Engineer: The target is arsenate reductase: MTTVYGLKNCDTCKKATKWLDRFGVAYTFVDYREHTPAPDTLLEWAGKAGGFDALINKSSTTWRQLPDNKKTPGSEAEWKLLLREYPQLIRRPVVLTDDGTLSQGFSDNGFKARFAVG

The starting nanobody is: EVQLVESGGGLVQPGGSLRLSCAASGFTIRYYIMAWFRQAPGKEREGVSGIRAYDGTTYYADSVKGRFTISSDNAKNTVYLQMNSLRPEDTAVYYCARIAGPPKNPLDTEYYGYWGKGTLVTVSS

Structure prediction before any mutation:
């Protein structure tokens, strides 16, 4: 089972779901403002992404507008609080499959490699 | 408050072995990519090996494949580099590093923002 986390109005998320529809890949879409990831889920995502800094989009307007003290979380707990308050910081979409593999973003070649079936 | 402290460097003869340790504090290594880099005199710092501690995925420079093994112990918050079959060209200061952004290449210094002070490895007969 494939789960796509993101925001309903995100163009990259729409490209990802259109690709999955086109190639007949079943998935569930979760808007993470409506269903904010639990704290333990955020830890899992950070670990799979290679770090909290890797998980988020530091080029976003939301990030640039944060107070400086929120841009330097000093612990995993502070990172979890930040991302629950501002889930839009997470690079979209987050794509999870039942084998535990996580990816972020969309590219045709990346999805072909990940979802290619014999 | 992020600190990375390397140890285990020293003088060793060619063909010998050393095990480097990187003790991390101020963060939990399980949630980050960690890497070893090295810098020989007069050369640029280069990637040696990396590990995604969460699932154990490893990366190696071609020059060290089959000779070096990276590992982590999440309970001790420590990353290791087992260096076997050492050669004079492995002589360098070895640095432990933690990722600071999404890596396209986990052995590229560009993606690392937290560094230890280094430990010297000398391979000489």
């Amino acid at each position: 089972m494939t789960t796509v986390y993101g925001l309903k109005n995100c163009d990259t998320c729409k490209k990802a779901t259109k690709w999955l529809d086109r190639f007949g890949v079943a998935y569930t879409f979760v808007d993470y403002r409506e269903h904010t990831p639990a704290p333990d889920t955020l830890l899992e995502w950070a670990g799979k992404a290679g770090g909290f800094d890797a998980l988020i989009n530091k080029s976003s307007t939301t990030w640039r507008q944060l107070p400086d003290n929120k841009k330097t979380p000093g612990s995993e707990a502070e990172w979890k609080l930040l991302l629950r308050e501002y889930p839009q910081l997470i690079r979209r979409p987050v794509v999870l499959t039942d084998d535990g593999t996580l990816s972020q973003g969309f590219s045709d070649n990346g999805f072909k490699a990940r979802f290619a079936v014999g | 408050e992020v600190q990375l402290v390397e140890s285990g460097g020293g003088l060793v003869q060619p063909g010998g072995s050393l095990r480097l340790s990187c003790a991390a504090s101020g963060f939990t290594i399980r949630y980050y990519i960690m890497a070893w880099f090295r810098q020989a005199p007069g050369k640029e710092r280069e990637g040696v090996s990396g590990i995604r501690a969460y699932d154990g995925t490893t990366y190696y420079a071609d020059s060290v494949k089959g000779r070096f093994t990276i590992s982590s112990d999440n309970a001790k918050n420590t990353v290791y580099l087992q260096m076997n079959s050492l050669r004079p060209e492995d002589t360098a200061v070895y640095y432990c590093a933690r990722i600071a952004g999404p890596p396209k290449n986990p052995l590229d210094t560009e993606y690392y923002g937290y560094w230890g002070k280094g430990t010297l490895v000398t391979v000489s007969s």

Analyst: Every structure and every judgment of binding here comes from computation, with none measured by experiment.

Engineer: Numbering sequentially along each chain, the first trial changes the binder by Y31G/I99V, in CDR1 and CDR3. How does it fare?

Analyst: It ranks far worse than the start, which remains the baseline. Binder Tyr31 rests against target Leu43, Gly47 and Glu76 and shares a backbone hydrogen bond with Gly51, while binder Ile99 only grazes target Gly50. The variant cannot be placed reliably. Glycine removes the ring and loosens the loop, a plausible cause, though valine may contribute.

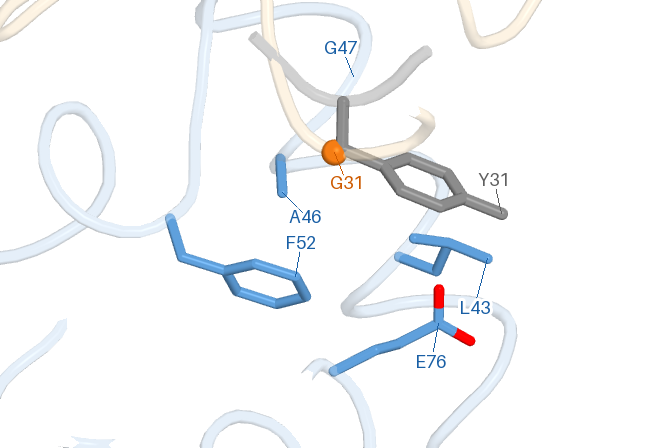
Y31G near target Leu43, Gly47 and Glu76, with the old side chain gray, the new residue orange and the target blue. These views use one predicted model apiece and draw its polar contacts as dashes; the text goes by what most predictions agree on, which may be fewer bonds.

Engineer: What about I33N/I99L, in the same two loops?

Analyst: It ranks better and becomes the baseline. Binder Asn33 keeps both the backbone hydrogen bond and the packing that isoleucine has with target Gly50. Binder Leu99 now settles against that glycine too. Leucine branches farther from the backbone, which may suit this exposed patch of main chain, but the two changes share the credit.

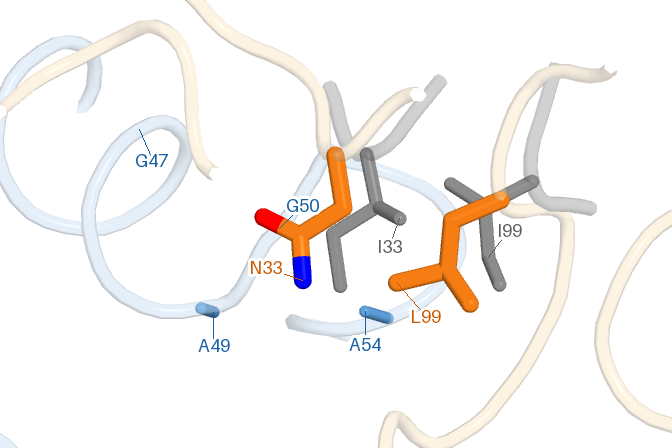
I33N/I99L beside target Gly47, Ala49, Gly50 and Ala54.

Engineer: How does R52K/R98Q, in CDR2 and CDR3, compare?

Analyst: The calculation strongly disfavors it. In the baseline, binder Arg52 lies against target Lys48, and binder Arg98 forms a salt bridge with target Asp53. Lysine keeps the charge at 52, but neutral glutamine cannot supply the ion pair. That loss is only a suspected cause, since the variant has no dependable binding geometry.

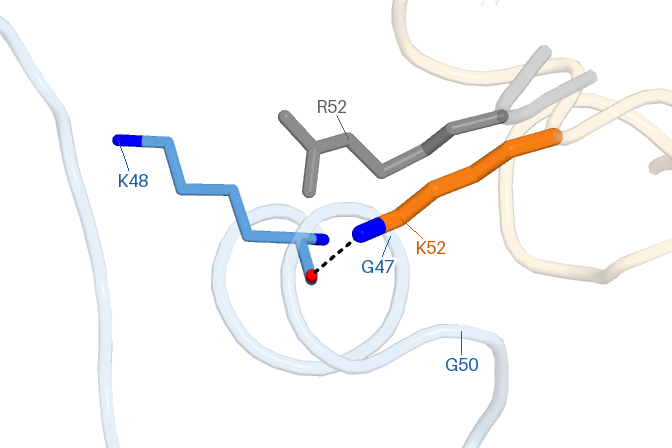
R52K with target Gly47, Lys48 and Gly50.

Engineer: And L99M/P103R, both in CDR3?

Analyst: That pair is predicted to be very damaging. It replaces binder Leu99, seated on target Gly50, and binder Pro103, which brushes target Ala49 and Ala54. The new contacts are uncertain. Both replacements are more flexible, so the loop may hold its shape less well.

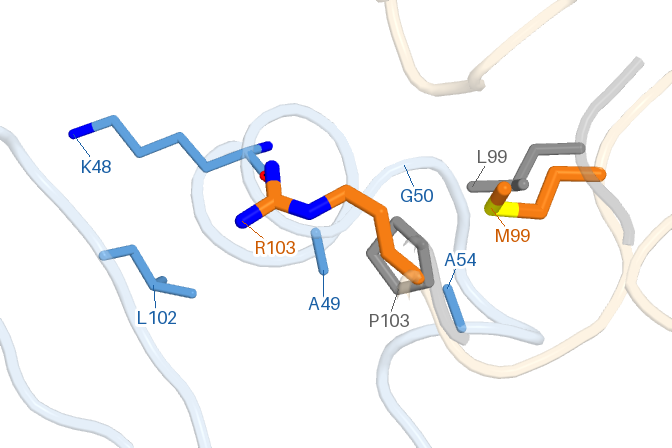
L99M/P103R near target Ala49, Gly50 and Ala54.

Engineer: What happens with Y54H/R98N, in CDR2 and CDR3?

Analyst: It is expected to reduce affinity sharply. Binder Tyr54 covers Glu44, Gly47 and Lys48 on a target helix. Histidine offers a smaller, more polar ring, and asparagine at 98 gives up the charge facing target Asp53. Either could matter, and no trustworthy arrangement emerges to distinguish them.

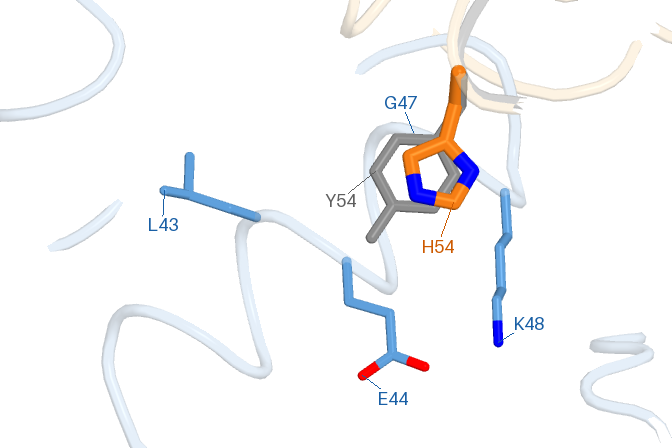
Y54H laid onto the earlier design's pose, with target Glu44, Gly47 and Lys48.

Engineer: The next trial is T28H/P103M, in CDR1 and CDR3.

Analyst: It ranks worse, so the baseline stands. Binder Thr28 hydrogen-bonds to target Glu76 through both backbone and side chain, and histidine may not match the short hydroxyl's geometry. Methionine also removes proline's restraint on CDR3. With the variant's placement unresolved, both explanations are tentative.

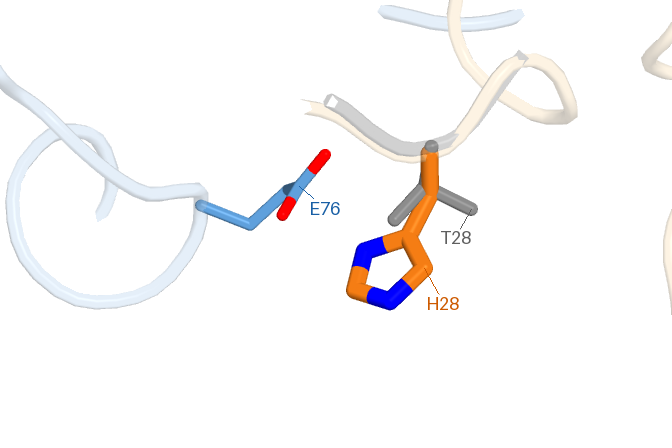
T28H next to target Glu76.

Engineer: What does F27L/A100R do in those same loops?

Analyst: It is heavily disfavored by the calculation. Binder Phe27 has only marginal contact with target Glu76, as does binder Ala100 with target Asp53. Such light contacts don't explain the drop, and the variant gives no reliable complex to inspect. A nearby acid is no guarantee that an added arginine will help.

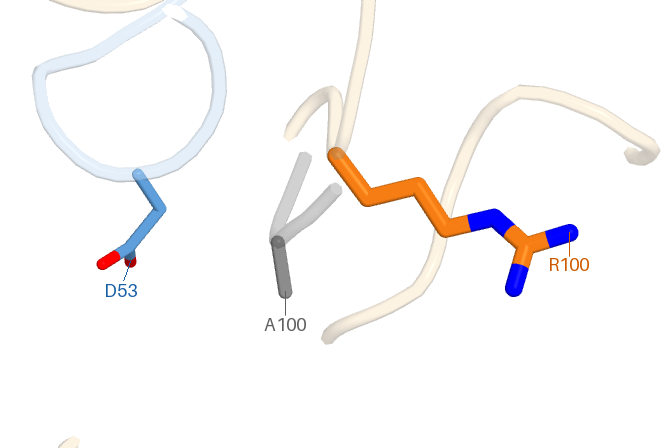
A100R alongside target Asp53.

Engineer: Where does P102A/T109P, within CDR3, come out?

Analyst: It is predicted to be advantageous, and both changes carry forward. In the outgoing baseline, binder Pro102 just reaches target Arg91, whereas the new alanine sits against target Ala54, a good match for a methyl group. Binder position 109 makes no lasting target contact either way. Proline there might shape the loop, so neither change can be singled out.

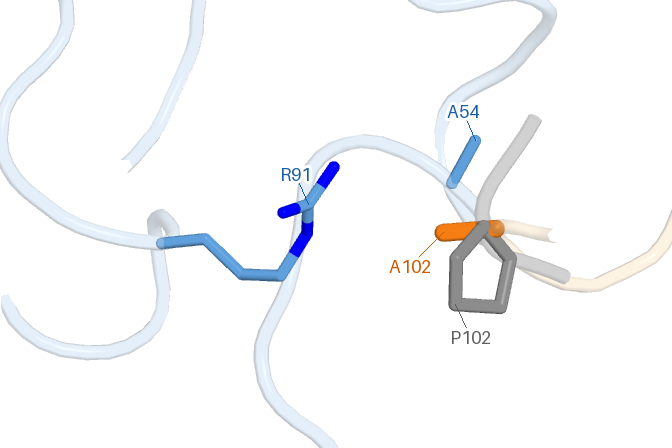
P102A with target Ala54 and Arg91.

Engineer: How about Y31W/Y32L, at neighboring CDR1 positions?

Analyst: It ranks far below the new baseline. Binder Tyr31 fits against target Leu43, Gly47 and Glu76, and binder Tyr32 lies over target Gly51. Tryptophan may be too bulky for the first site, while leucine lacks a flat face for the second. The modelled variant is too uncertain to confirm either idea.

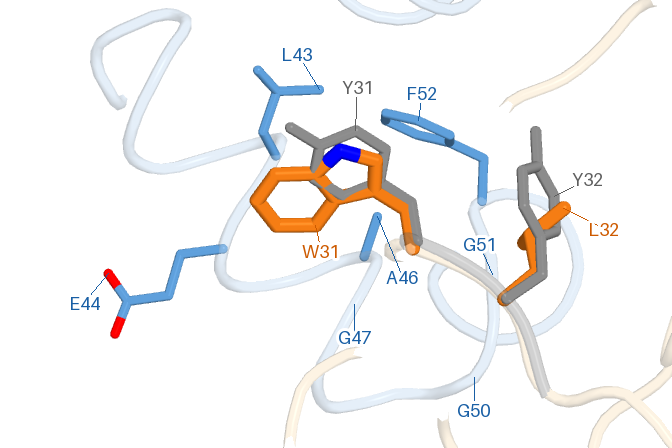
Y31W/Y32L superimposed on the earlier design's pose, near target Leu43, Gly47 and Gly51.

Engineer: And if the changes are Y32I/A100R?

Analyst: A large loss of affinity is predicted. The binder loses its ring over target Gly51 and gains a long side chain where Ala100 skims target Asp53 and Lys58. No clear binding mode results. Lost packing, crowding or repulsion from that lysine are all possible.

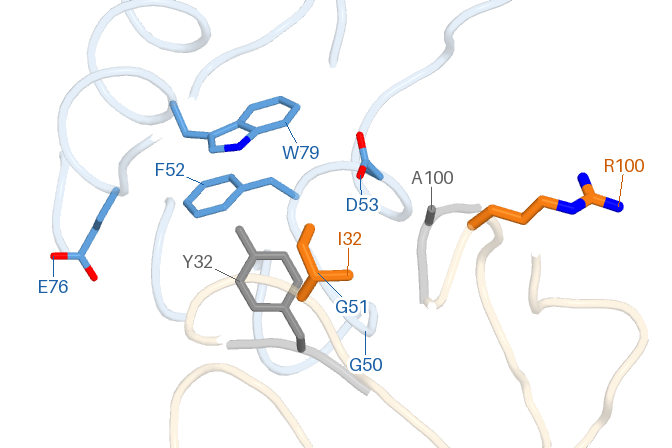
Y32I/A100R among target Gly50, Gly51 and Asp53.

Engineer: What is the result for Y31R/Y54K?

Analyst: It is strongly disfavored by the calculation. Both binder tyrosines lean on the target helix around Gly47. Flexible cations probably replace that broad ring contact poorly, even with target Glu44 and Glu76 nearby, although where they would sit is unclear.

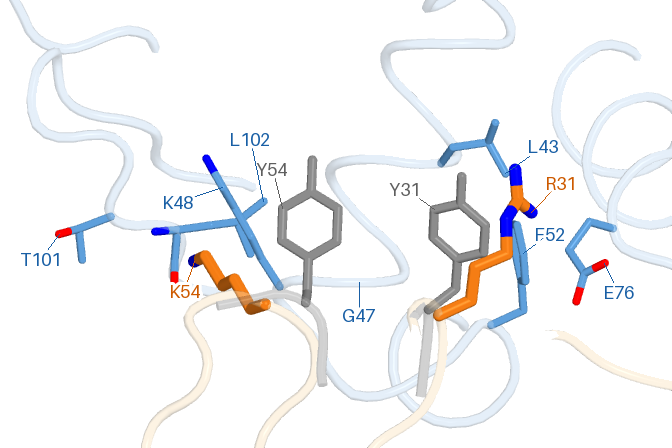
Y31R/Y54K placed on the earlier design's pose, with target Leu43, Gly47, Lys48 and Glu76.

Engineer: How does Y31H/G101F, in CDR1 and CDR3, do?

Analyst: It ranks much worse, with no settled position on the target. Histidine is aromatic but may not span target Leu43, Gly47 and Glu76 as tyrosine does. Binder Gly101 lightly meets target Asp53 and Ala54, where a phenyl ring might lack room.

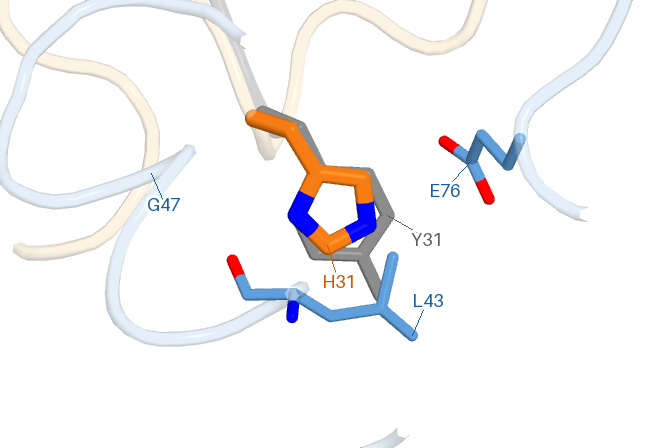
Y31H beside target Leu43, Gly47 and Glu76.

Engineer: Take Y31R/R52E next.

Analyst: It is predicted to be severely damaging. The binder again gives up the Tyr31 ring, and the residue lying against target Lys48 reverses charge. Glutamate could in principle pair with lysine, but no credible complex supports that, and its effect cannot be separated from the tyrosine's loss.

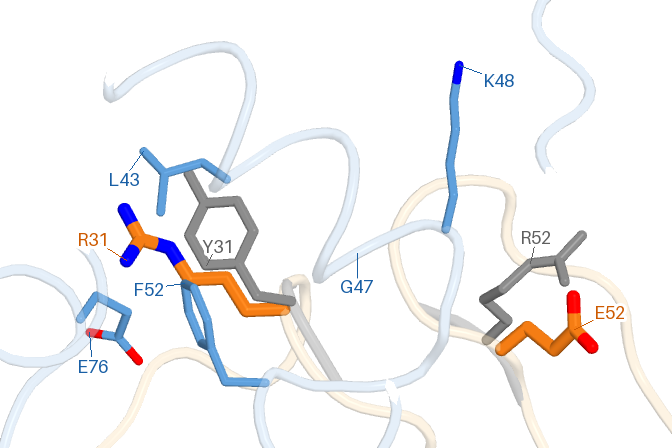
Y31R/R52E overlaid on the earlier design's pose, near target Leu43, Lys48 and Glu76.

Engineer: What about G26T/A100Y, in CDR1 and CDR3?

Analyst: It ranks far worse. Binder Tyr100 gains real packing against target Lys58, which alanine only skims, while binder Thr26 loses glycine's faint contact with target Gly74. These contacts don't account for so large a fall. Strain in either loop might outweigh the added packing.

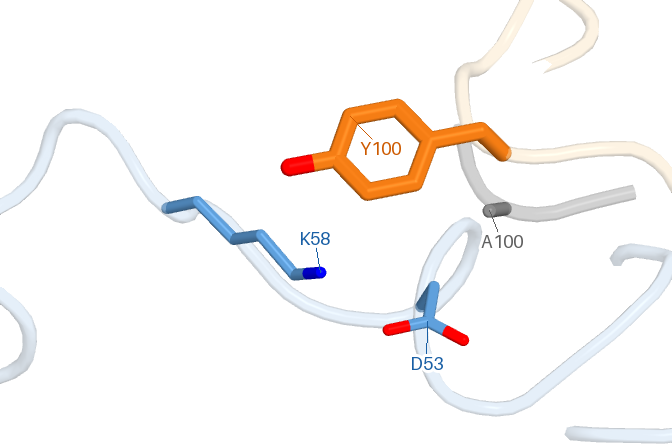
A100Y with target Asp53 and Lys58.

Engineer: How is Y32T/N33L, within CDR1, judged?

Analyst: It is expected to reduce affinity greatly. Binder Tyr32 and Asn33 cover target Gly51 and Gly50, respectively, and the variant's contacts cannot be assigned. Leucine could still make the backbone hydrogen bond, as the starting isoleucine does, so I suspect the missing ring, though this trial doesn't isolate it.

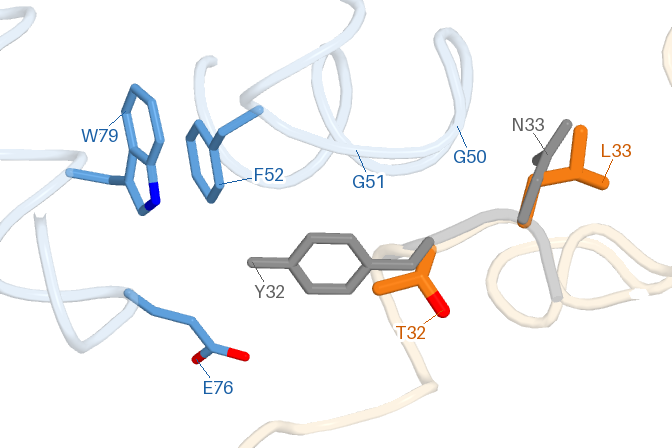
T32 and L33 of Y32T/N33L near target Gly50, Gly51 and Phe52.

Engineer: And Y32S/N33Q at the same positions?

Analyst: The calculation disfavors it by a wide margin. Binder Gln33 retains the backbone bond and packing with target Gly50, but binder Ser32 only brushes target Gly50 and Gly51. The nanobody shifts, and its Thr28 loses its hydrogen bonding to target Glu76. This suggests that the ring helps position CDR1 as a whole, consistent with the other replacements at 32.

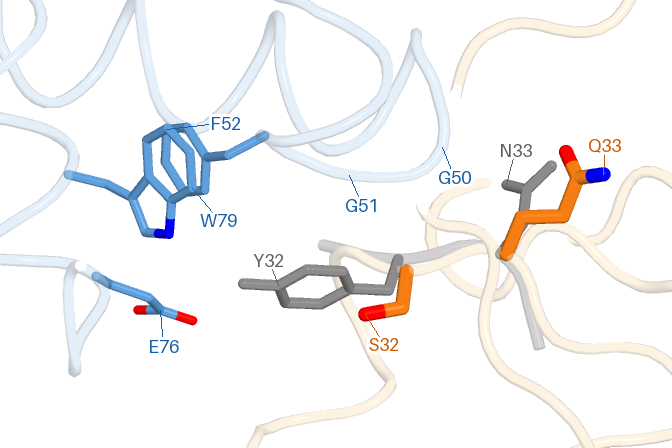
Y32S/N33Q with target Gly50, Gly51 and Glu76.

Engineer: What comes of T57I/G101A, in CDR2 and CDR3?

Analyst: It is favored by the calculation and becomes the baseline. Binder position 57 has no persistent target contact before or after, and binder Ala101 touches target Asp53 and Ala54 as lightly as glycine does. The contacts leave the gain unexplained. Alanine may stiffen CDR3, or isoleucine may help indirectly.

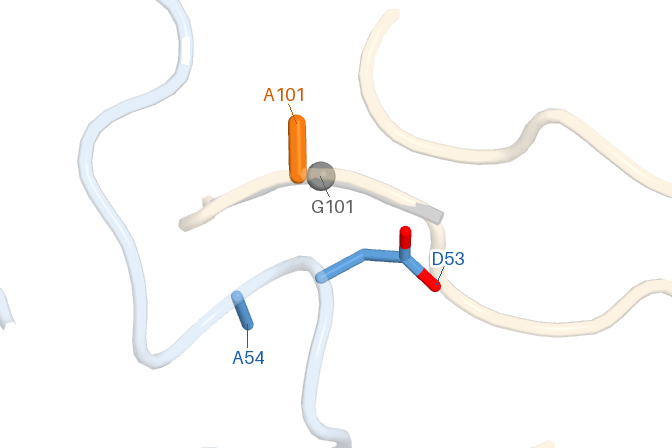
G101A beside target Asp53 and Ala54.

Engineer: How does R98H/A101G, in CDR3, compare?

Analyst: It ranks far worse, and the baseline is kept. Binder Arg98's salt bridge to target Asp53 disappears, and the shorter, mostly neutral histidine finds no stable contact. Restoring binder Gly101 leaves the light contacts there unchanged. Since earlier baselines accommodate that glycine, the lost bridge is the likelier main cause.

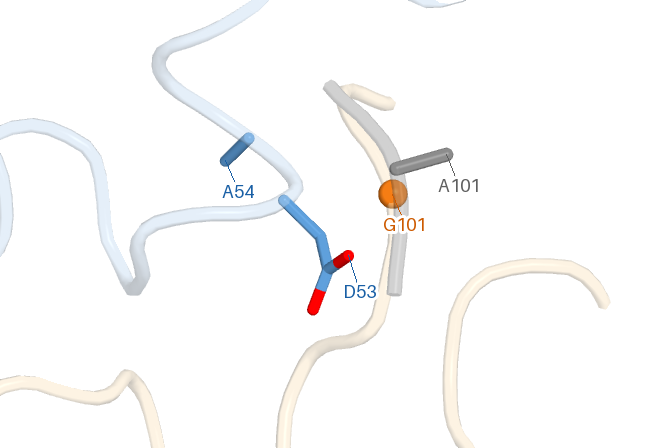
A101G next to target Asp53 and Ala54.

Engineer: Which design is best overall?

Analyst: The one carrying I33N/T57I/I99L/G101A/P102A/T109P, which ranks far better than the start and has a confidently predicted interface: EVQLVESGGGLVQPGGSLRLSCAASGFTIRYYNMAWFRQAPGKEREGVSGIRAYDGITYYADSVKGRFTISSDNAKNTVYLQMNSLRPEDTAVYYCARLAAAPKNPLDPEYYGYWGKGTLVTVSS

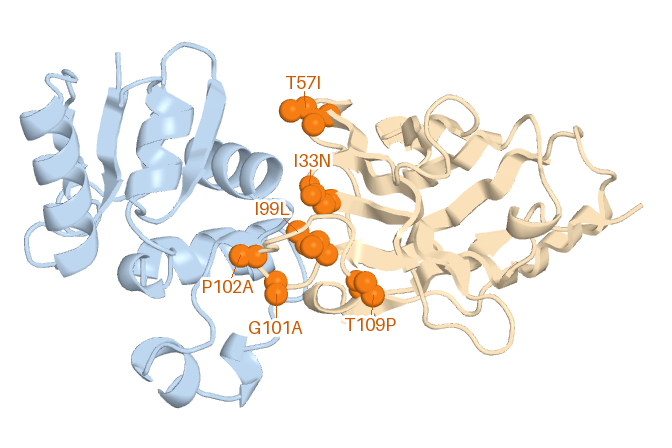
The whole final complex, with the target pale blue, the binder pale orange and side chains that differ from the start as orange spheres.

Engineer: So what does this target want from a binder?

Analyst: The predictions favor flat rings against its glycine-rich surface: binder Tyr31 on target Leu43, Gly47 and Glu76, binder Tyr32 on target Gly51, and binder Tyr54 on target Glu44, Gly47 and Lys48. The backbones of binder Tyr31 and Asn33 bond to target Gly51 and Gly50, with the binder's Leu99 also covering Gly50.

Around that core, they favor binder Arg98 for the salt bridge to target Asp53, binder Thr28 for a hydrogen bond to target Glu76, and binder Arg52, which in the final model also bonds to the backbone of target Lys48. Small residues suit binder positions 100 to 102, with Ala102 against target Ala54 and Arg91.

They disfavor replacing those tyrosines, removing the charge at 98, adding bulk at 100 or 101, and exchanging Pro103. Because every trial pairs two changes, each single-position preference remains an inference.